# Nanobody mutations against a Microbacteriaceae Fe-S oxidoreductase

Target, an Fe-S oxidoreductase or possibly one domain of it: MRLGVRWNSREVPHPSVPEPLHSAIHAQEAEHRDAEAWTLTWLEGRAHCRLDALVLVAEQPDGSVSVTSLVGDALSADDDDDDWLT

Starting nanobody: QVQLQESGGGLEQAGDSLRLSCAASGLTSSDALYGWFRQAPGKEREFVAYIDTKYDYTYYTNSVKGRFTISRDNAKNTVYLQMNSLKPEDTAVYYCARSAEGYIDDDDGYYSYWGQGTQVTVSS

In silico complex, binder last:
């Protein structure tokens, strides 16, 4: 199991951050210019990069990159799925 | 040096509840990532839950969502794991872990301090 790291927003991502996440990370920094720091954790062998408590950039089991807003209050349940409407 | 002391483990029946405590001492900062991990006999240590105390952000592994709650008491420098609806598969040694001081670019990982573990046994 890999421990997590933290680095400042809009600085070069920590070397341990998987390359496929870099473009999503940069895009989220542009959307959240007042954000302070990223936190990388490894959960079930996949990287999760969380910007403050604002957004989660994560590897999916199929190898794709997801971006999930943590703002807007996911109060419905701890078993969150695709019941958000756009 | 940061030191972590787990307590609250024991023998329970399936469906029962148990609360684990992780008391931290030697702190220079209250901001940290605290995690609970567990290791069952013959298995690798697995992640259970973490709390980022700077943002009050919590995250749980899927097998414990809705049953376990991680929380903190900053006045006591203590993190808790409330375990409800216990199952025999929750049987493990439970470890508390904490991120290092000065965790931005100063260390290879956030879980630099580990407790000795507390045994939780759930019988059917």
């Amino acid at each position: 199991m890999r421990l997590g790291v933290r680095w400042n927003s809009r600085e070069v991502p920590h070397p341990s951050v998987p390359e496929p996440l870099h473009s999503a990370i940069h895009a989220q920094e542009a959307e959240h210019r007042d954000a302070e720091a990223w936190t990388l954790t490894w959960l079930e062998g996949r990287a999760h990069c969380r910007l403050d408590a604002l957004v989660l950039v994560a590897e999916q089991p199929d190898g794709s990159v997801s971006v999930t807003s943590l703002v807007g209050d996911a109060l419905s349940a701890d078993d969150d799925d695709d019941d958000w409407l756009t | 040096q940061v030191q972590l002391q787990e307590s609250g483990g024991g023998l329970e029946q399936a469906g029962d509840s148990l609360r684990l405590s992780c008391a931290a001492s030697g702190l220079t900062s209250s901001d940290a990532l605290y995690g609970w991990f567990r290791q069952a006999p013959g298995k690798e240590r697995e992640f259970v839950a973490y709390i980022d105390t700077k943002y009050d952000y919590t995250y749980y592994t899927n097998s414990v969502k809705g049953r376990f709650t991680i929380s903190r008491d900053n006045a006591k420098n203590t993190v808790y794991l409330q375990m409800n609806s216990l199952k025999p598969e929750d049987t493990a040694v439970y470890y508390c872990a904490r991120s290092a001081e000065g965790y931005i670019d100063d260390d290879d990982g956030y879980y630099s301090y580990w407790g000795q573990g507390t045994q939780v046994t759930v019988s059917s």

The site comprised target strands bearing R6, T41, L43, H48 and R50, along with nearby loops. The binder's CDR2 covered much of it, forming salt bridges to target E36 and R50. CDR3 met target L3 and R6, while the framework touched target M1, L43 and D78.

All structures and outcomes here were computed, and no affinity was measured. Numbering is sequential along each chain rather than by an antibody scheme. Each trial modified the best design so far, the incumbent, and was compared with it.

## Trial 1: Y59→H

The model suggested that Y59→H hindered recognition of the target. In CDR2, the tyrosine had rested against target L43 and H48, whereas histidine kept only L43. The smaller ring probably could not span that patch. The starting design remained the incumbent.

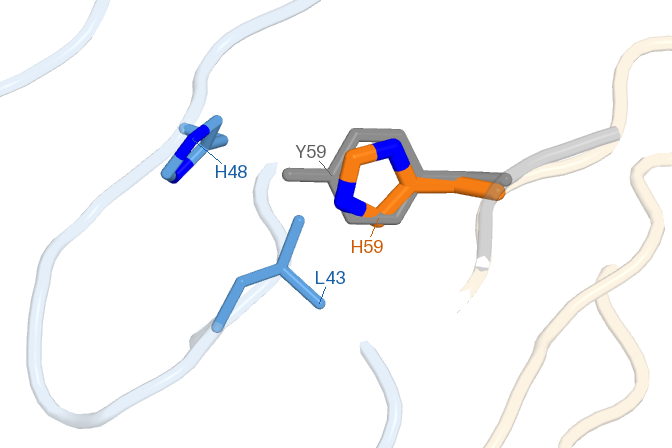
Binder Y59→H, with the old side chain in gray, the new one in orange, and target L43 and H48 in blue. These views use one predicted model apiece and draw its polar contacts as dashes; the text counts only contacts that most of the models share.

## Trial 2: Y55→K

Were the binder to take on Y55→K, the predicted result would be a large loss of binding. This CDR2 tyrosine had hydrogen-bonded to target D52 and lain against it and A53. The lysine variant could not be placed reliably and was dropped. A flexible cation may have been a poor substitute for a ring so near target R6 and R50.

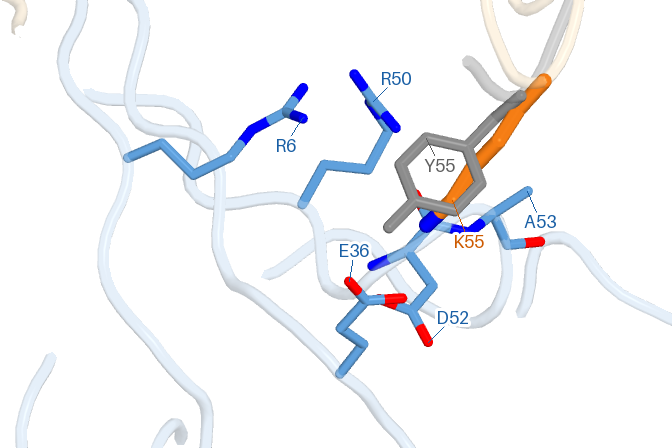
Y55→K laid onto the earlier pose, near target R6, R50, D52 and A53.

## Trial 3: Y55→F and I104→L

Together, Y55→F and I104→L amounted to an upgrade to predicted binding, and the variant became the incumbent. The pose shifted. In CDR2, F55 gave up the hydrogen bond to target D52 and the A53 contact, settling against target R6, E36 and D52. In CDR3, L104 only grazed target R6, where isoleucine had packed. Binder K54 also no longer sat close to the like charge of target R6. That relief may have helped, but neither mutation could be credited alone.

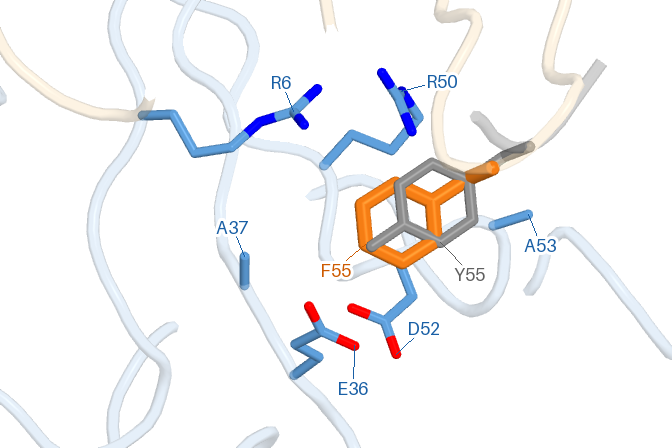
Y55→F among target R6, E36, D52 and A53.

## Trial 4: L33→G and Y57→F

The model suggested that L33→G with Y57→F severely hindered recognition. Binder L33 in CDR1 had contacted target L3 and T39, and Y57 in CDR2 had covered target R50, A53 and L70. No dependable pose emerged, and the pair was discarded. The cost could have come from removing the leucine side chain, the tyrosine hydroxyl or both.

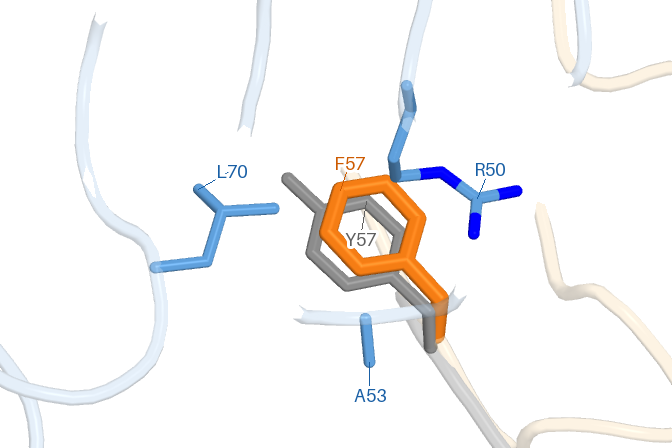
Y57→F laid onto the earlier pose, beside target R50, A53 and L70.

## Trial 5: G102→L

With G102→L, the predicted result was an improvement in binding. The CDR3 glycine had made no lasting contact. Leucine lay along target G4, V5 and R6 and formed a backbone-to-backbone hydrogen bond with R6, while binder Y50 gained contact with target L43. Added nonpolar surface and a less flexible backbone plausibly seated the loop against the strand. The mutation was carried forward.

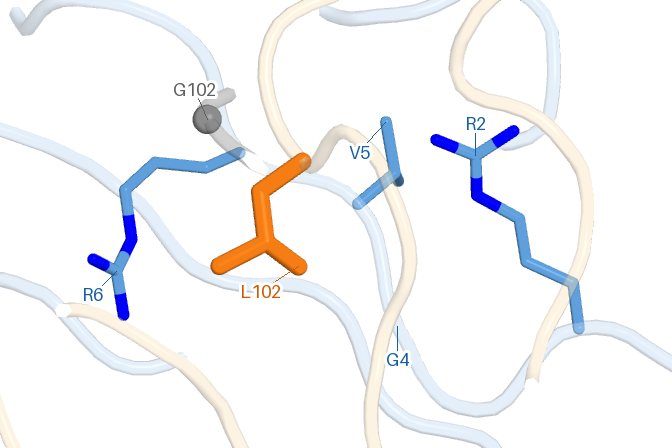
G102→L beside target G4, V5 and R6, with the old binder laid onto the new pose.

## Trial 6: Y103→K

Y103→K counted as a downgrade to modelled binding and was not kept. The CDR3 tyrosine had leaned on target R6 and W7, but lysine scarcely reached R6, and binder Y50 lost target L43. An aromatic face can lie against arginine, whereas another positive charge probably suited that neighbor less well.

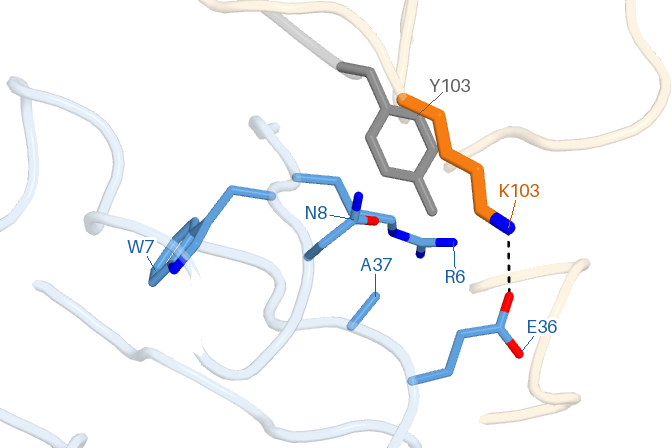
Y103→K near target R6, W7 and N8.

## Trial 7: Y34→L and Y50→E

The model suggested that Y34→L with Y50→E greatly impaired recognition. Binder Y34 in CDR1 had only brushed target L3, while Y50 in CDR2 had covered target T41 and L43 and hydrogen-bonded to R50. The variant had no trustworthy placement and was rejected. Glutamate could in principle pair with arginine, but it lacked the ring's packing surface. Any such cost could not be separated from that of Y34→L.

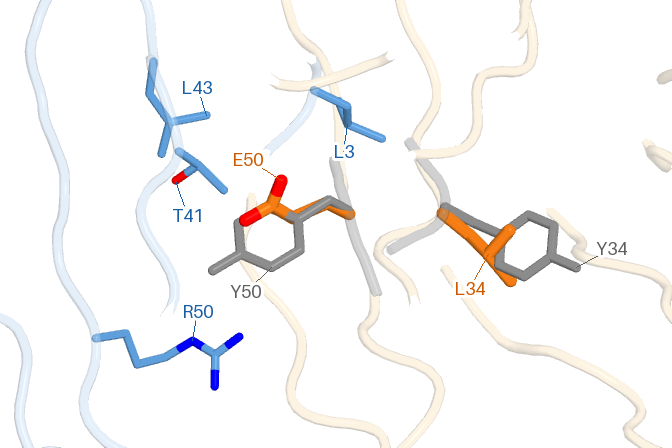
Y34→L and Y50→E laid onto the earlier pose, with target L3, T41, L43 and R50.

## Trial 8: Y110→W

Were the binder to adopt Y110→W, essentially no change in binding would be expected. In CDR3, tryptophan retained the tyrosine's contact with target R2 and extended to G4, V5 and H14. The contacts did not explain why this wider footprint brought no benefit. The incumbent kept Y110.

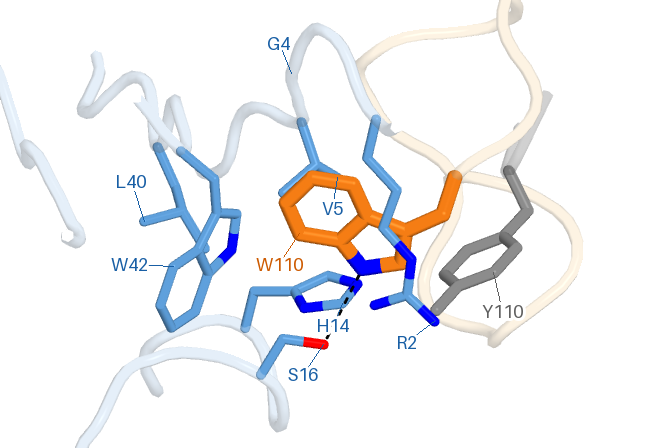
Y110→W with target R2, G4, V5 and H14.

## Trial 9: L102→E

L102→E was a downgrade to computed binding. Glutamate held no stable contact, forfeiting the CDR3 leucine's packing on target G4, V5 and R6 and its backbone hydrogen bond. Despite the nearby arginine, this spot appeared to favor a nonpolar side chain over a charged one that is costly to bury. Leucine stayed.

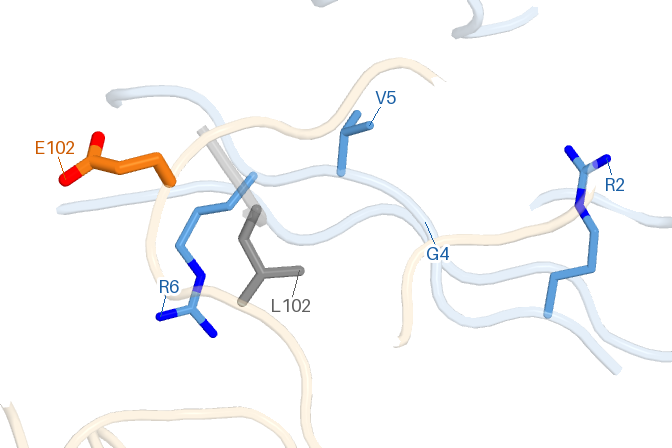
L102→E near target R2, G4, V5 and R6.

## Trial 10: K54→N

The model suggested that K54→N strongly hindered recognition. The CDR2 lysine had formed a salt bridge with target E36, which a shorter, neutral asparagine could not reproduce. No reliable pose was found, so the bridge's importance remained an inference. The incumbent was unchanged.

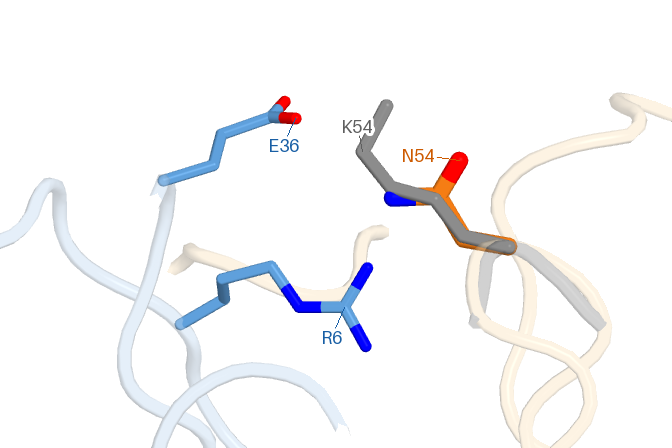
K54→N laid onto the earlier pose, near target R6 and E36.

## Trial 11: Y59→I

With Y59→I, the predicted result was a large loss of binding, and tyrosine was retained. Like histidine at this CDR2 position, isoleucine kept target L43 but lost H48. Both results pointed to a need for a long aromatic side chain. The contacts did not explain isoleucine's steeper penalty, though its branched shape may have contributed.

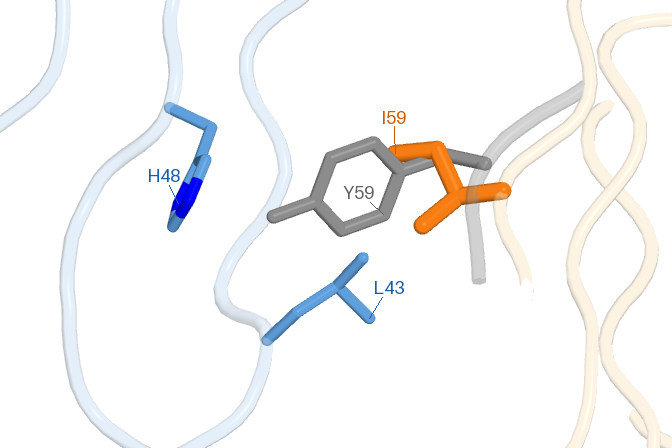
Y59→I beside target L43 and H48.

## Trial 12: Y103→D

Y103→D registered as a downgrade to predicted binding and was set aside. Aspartate kept none of the CDR3 tyrosine's hold on target R6 and W7. The losses spread: binder Y50 left target L43, binder Y59 left target H48, and binder L102 lost its backbone bond to target R6. Since either charge fared worse here, the ring itself probably mattered.

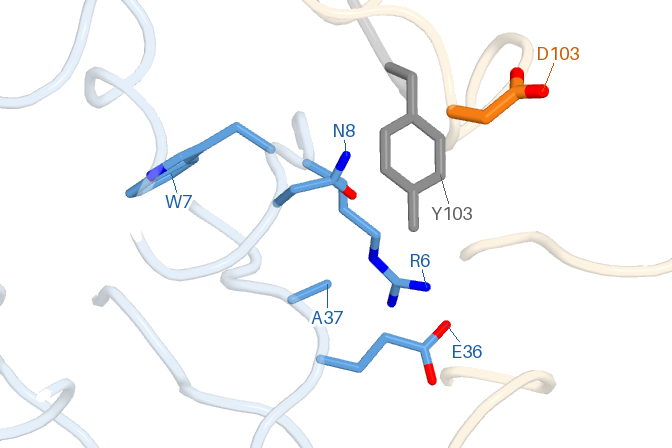
Y103→D near target R6, W7 and N8.

## Trial 13: L102→Y

The model suggested that L102→Y sharply weakened recognition. The leucine's packing along target G4, V5 and R6 and its backbone bond disappeared, with no persistent contact in their place. Its CDR3 neighbor Y103 also lost target W7. Tyrosine was perhaps too bulky or rigid to fit along the strand, and the incumbent kept leucine.

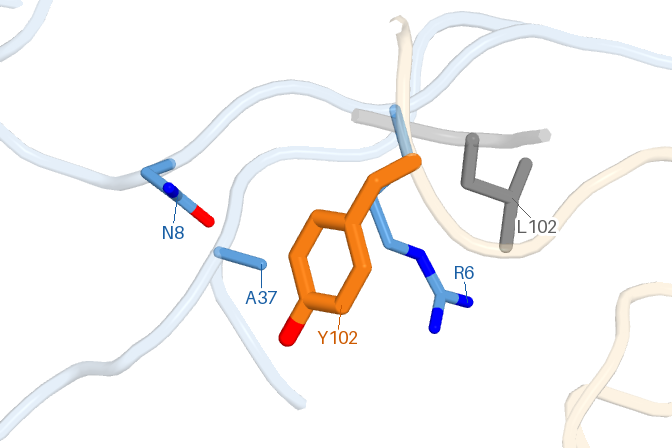
L102→Y near target R6, N8 and A37, with the old binder laid onto the new pose.

## Trial 14: L104→F

Were the binder to take on L104→F, predicted binding would stay about the same. In the incumbent, this CDR3 leucine rested on target V5, whereas phenylalanine made only glancing contact with target H14. The position seemed peripheral enough to tolerate either hydrophobic residue. The mutation was not adopted.

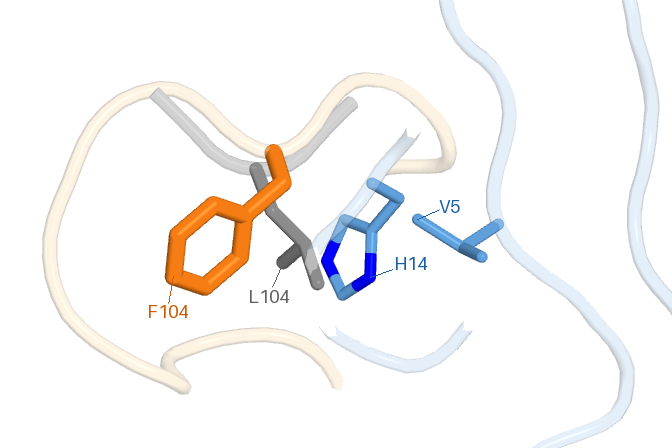
L104→F near target V5 and H14, with the old binder laid onto the new pose.

## Trial 15: D52→Y

D52→Y amounted to a major downgrade to modelled binding. Binder D52 in CDR2 had formed salt bridges with target R6 and R50 and packed against the latter. The variant yielded no convincing pose and was dropped. Tyrosine removed the countercharge to these arginines and added bulk, either of which could have been responsible.

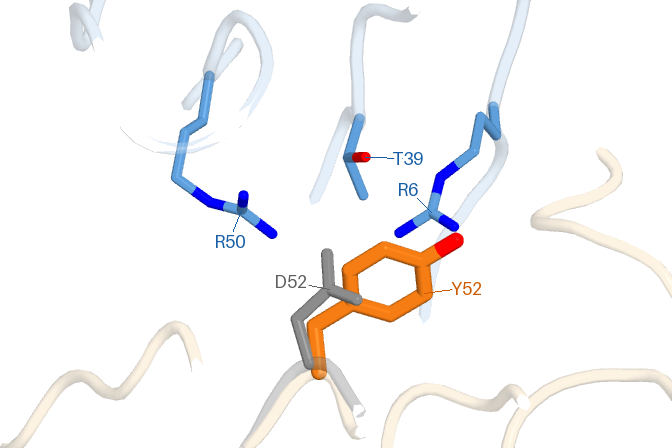
Binder D52→Y laid onto the earlier pose, with target R6, T39 and R50.

## Trial 16: G35→M

The model suggested that G35→M greatly enhanced recognition, and the variant became the incumbent. The CDR1 glycine had hardly reached target L3, while methionine packed against both L3 and T41. Binder Y111 gained target R2 and binder S112 gained target L3. Meanwhile, binder L33, Y50 and Y110 released target L3, T41 and R2, respectively. The flexible, nonpolar side chain probably filled space that glycine had left empty.

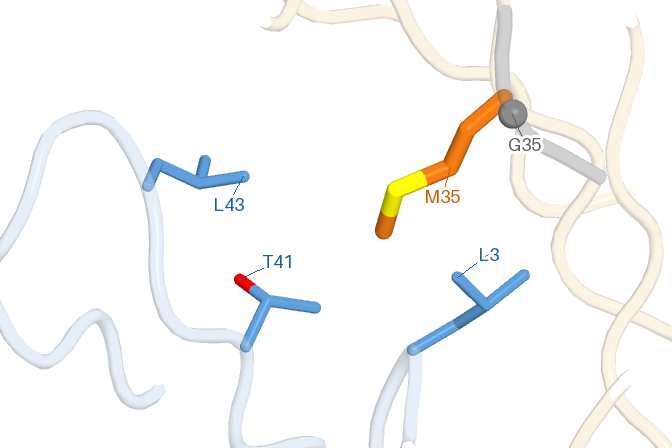
G35→M with target L3, T41 and L43.

## The resulting design

The best design carried G35→M, Y55→F, G102→L and I104→L. Its predicted binding was far better than that of the starting nanobody, and its interface was modelled with confidence.

Final sequence: QVQLQESGGGLEQAGDSLRLSCAASGLTSSDALYMWFRQAPGKEREFVAYIDTKFDYTYYTNSVKGRFTISRDNAKNTVYLQMNSLKPEDTAVYYCARSAELYLDDDDGYYSYWGQGTQVTVSS

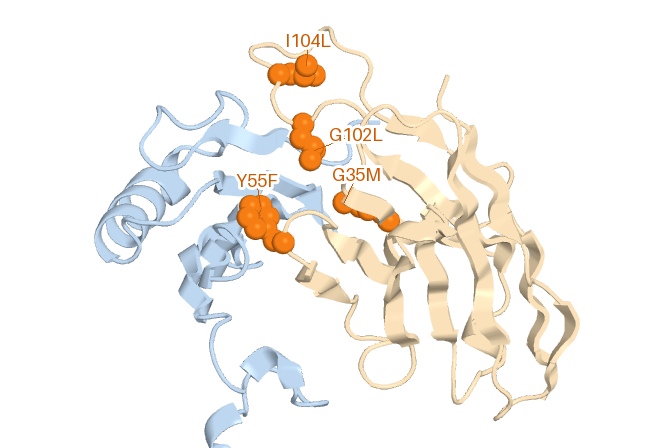
The whole final complex, with the target in pale blue, the binder in pale orange and side chains that differ from the start as orange spheres.

## What the target favored in a binder

The predictions favored nonpolar side chains of moderate size at two former glycines: binder M35 against target L3 and T41, and binder L102 along the strand bearing target R6. They also favored complementary charges in CDR2, with binder D52 facing target R6 and R50, and binder K54 facing target E36.

Aromatic rings carried much of the remaining interface. Binder Y59 spanned target L43 and H48, binder Y103 covered target R6 and W7, and binder F55 met target R6 and D52. Binder Y50 and Y57 both contacted target R50, though neither was mutated alone.

The predictions argued against a charge at binder 103, lysine at 55, glutamate or tyrosine at 102, smaller residues at 59, and giving up the CDR2 salt bridges. Larger aromatics at binder 104 and 110 brought no computed gain, so added bulk appeared useful only where its shape and chemistry matched the target surface.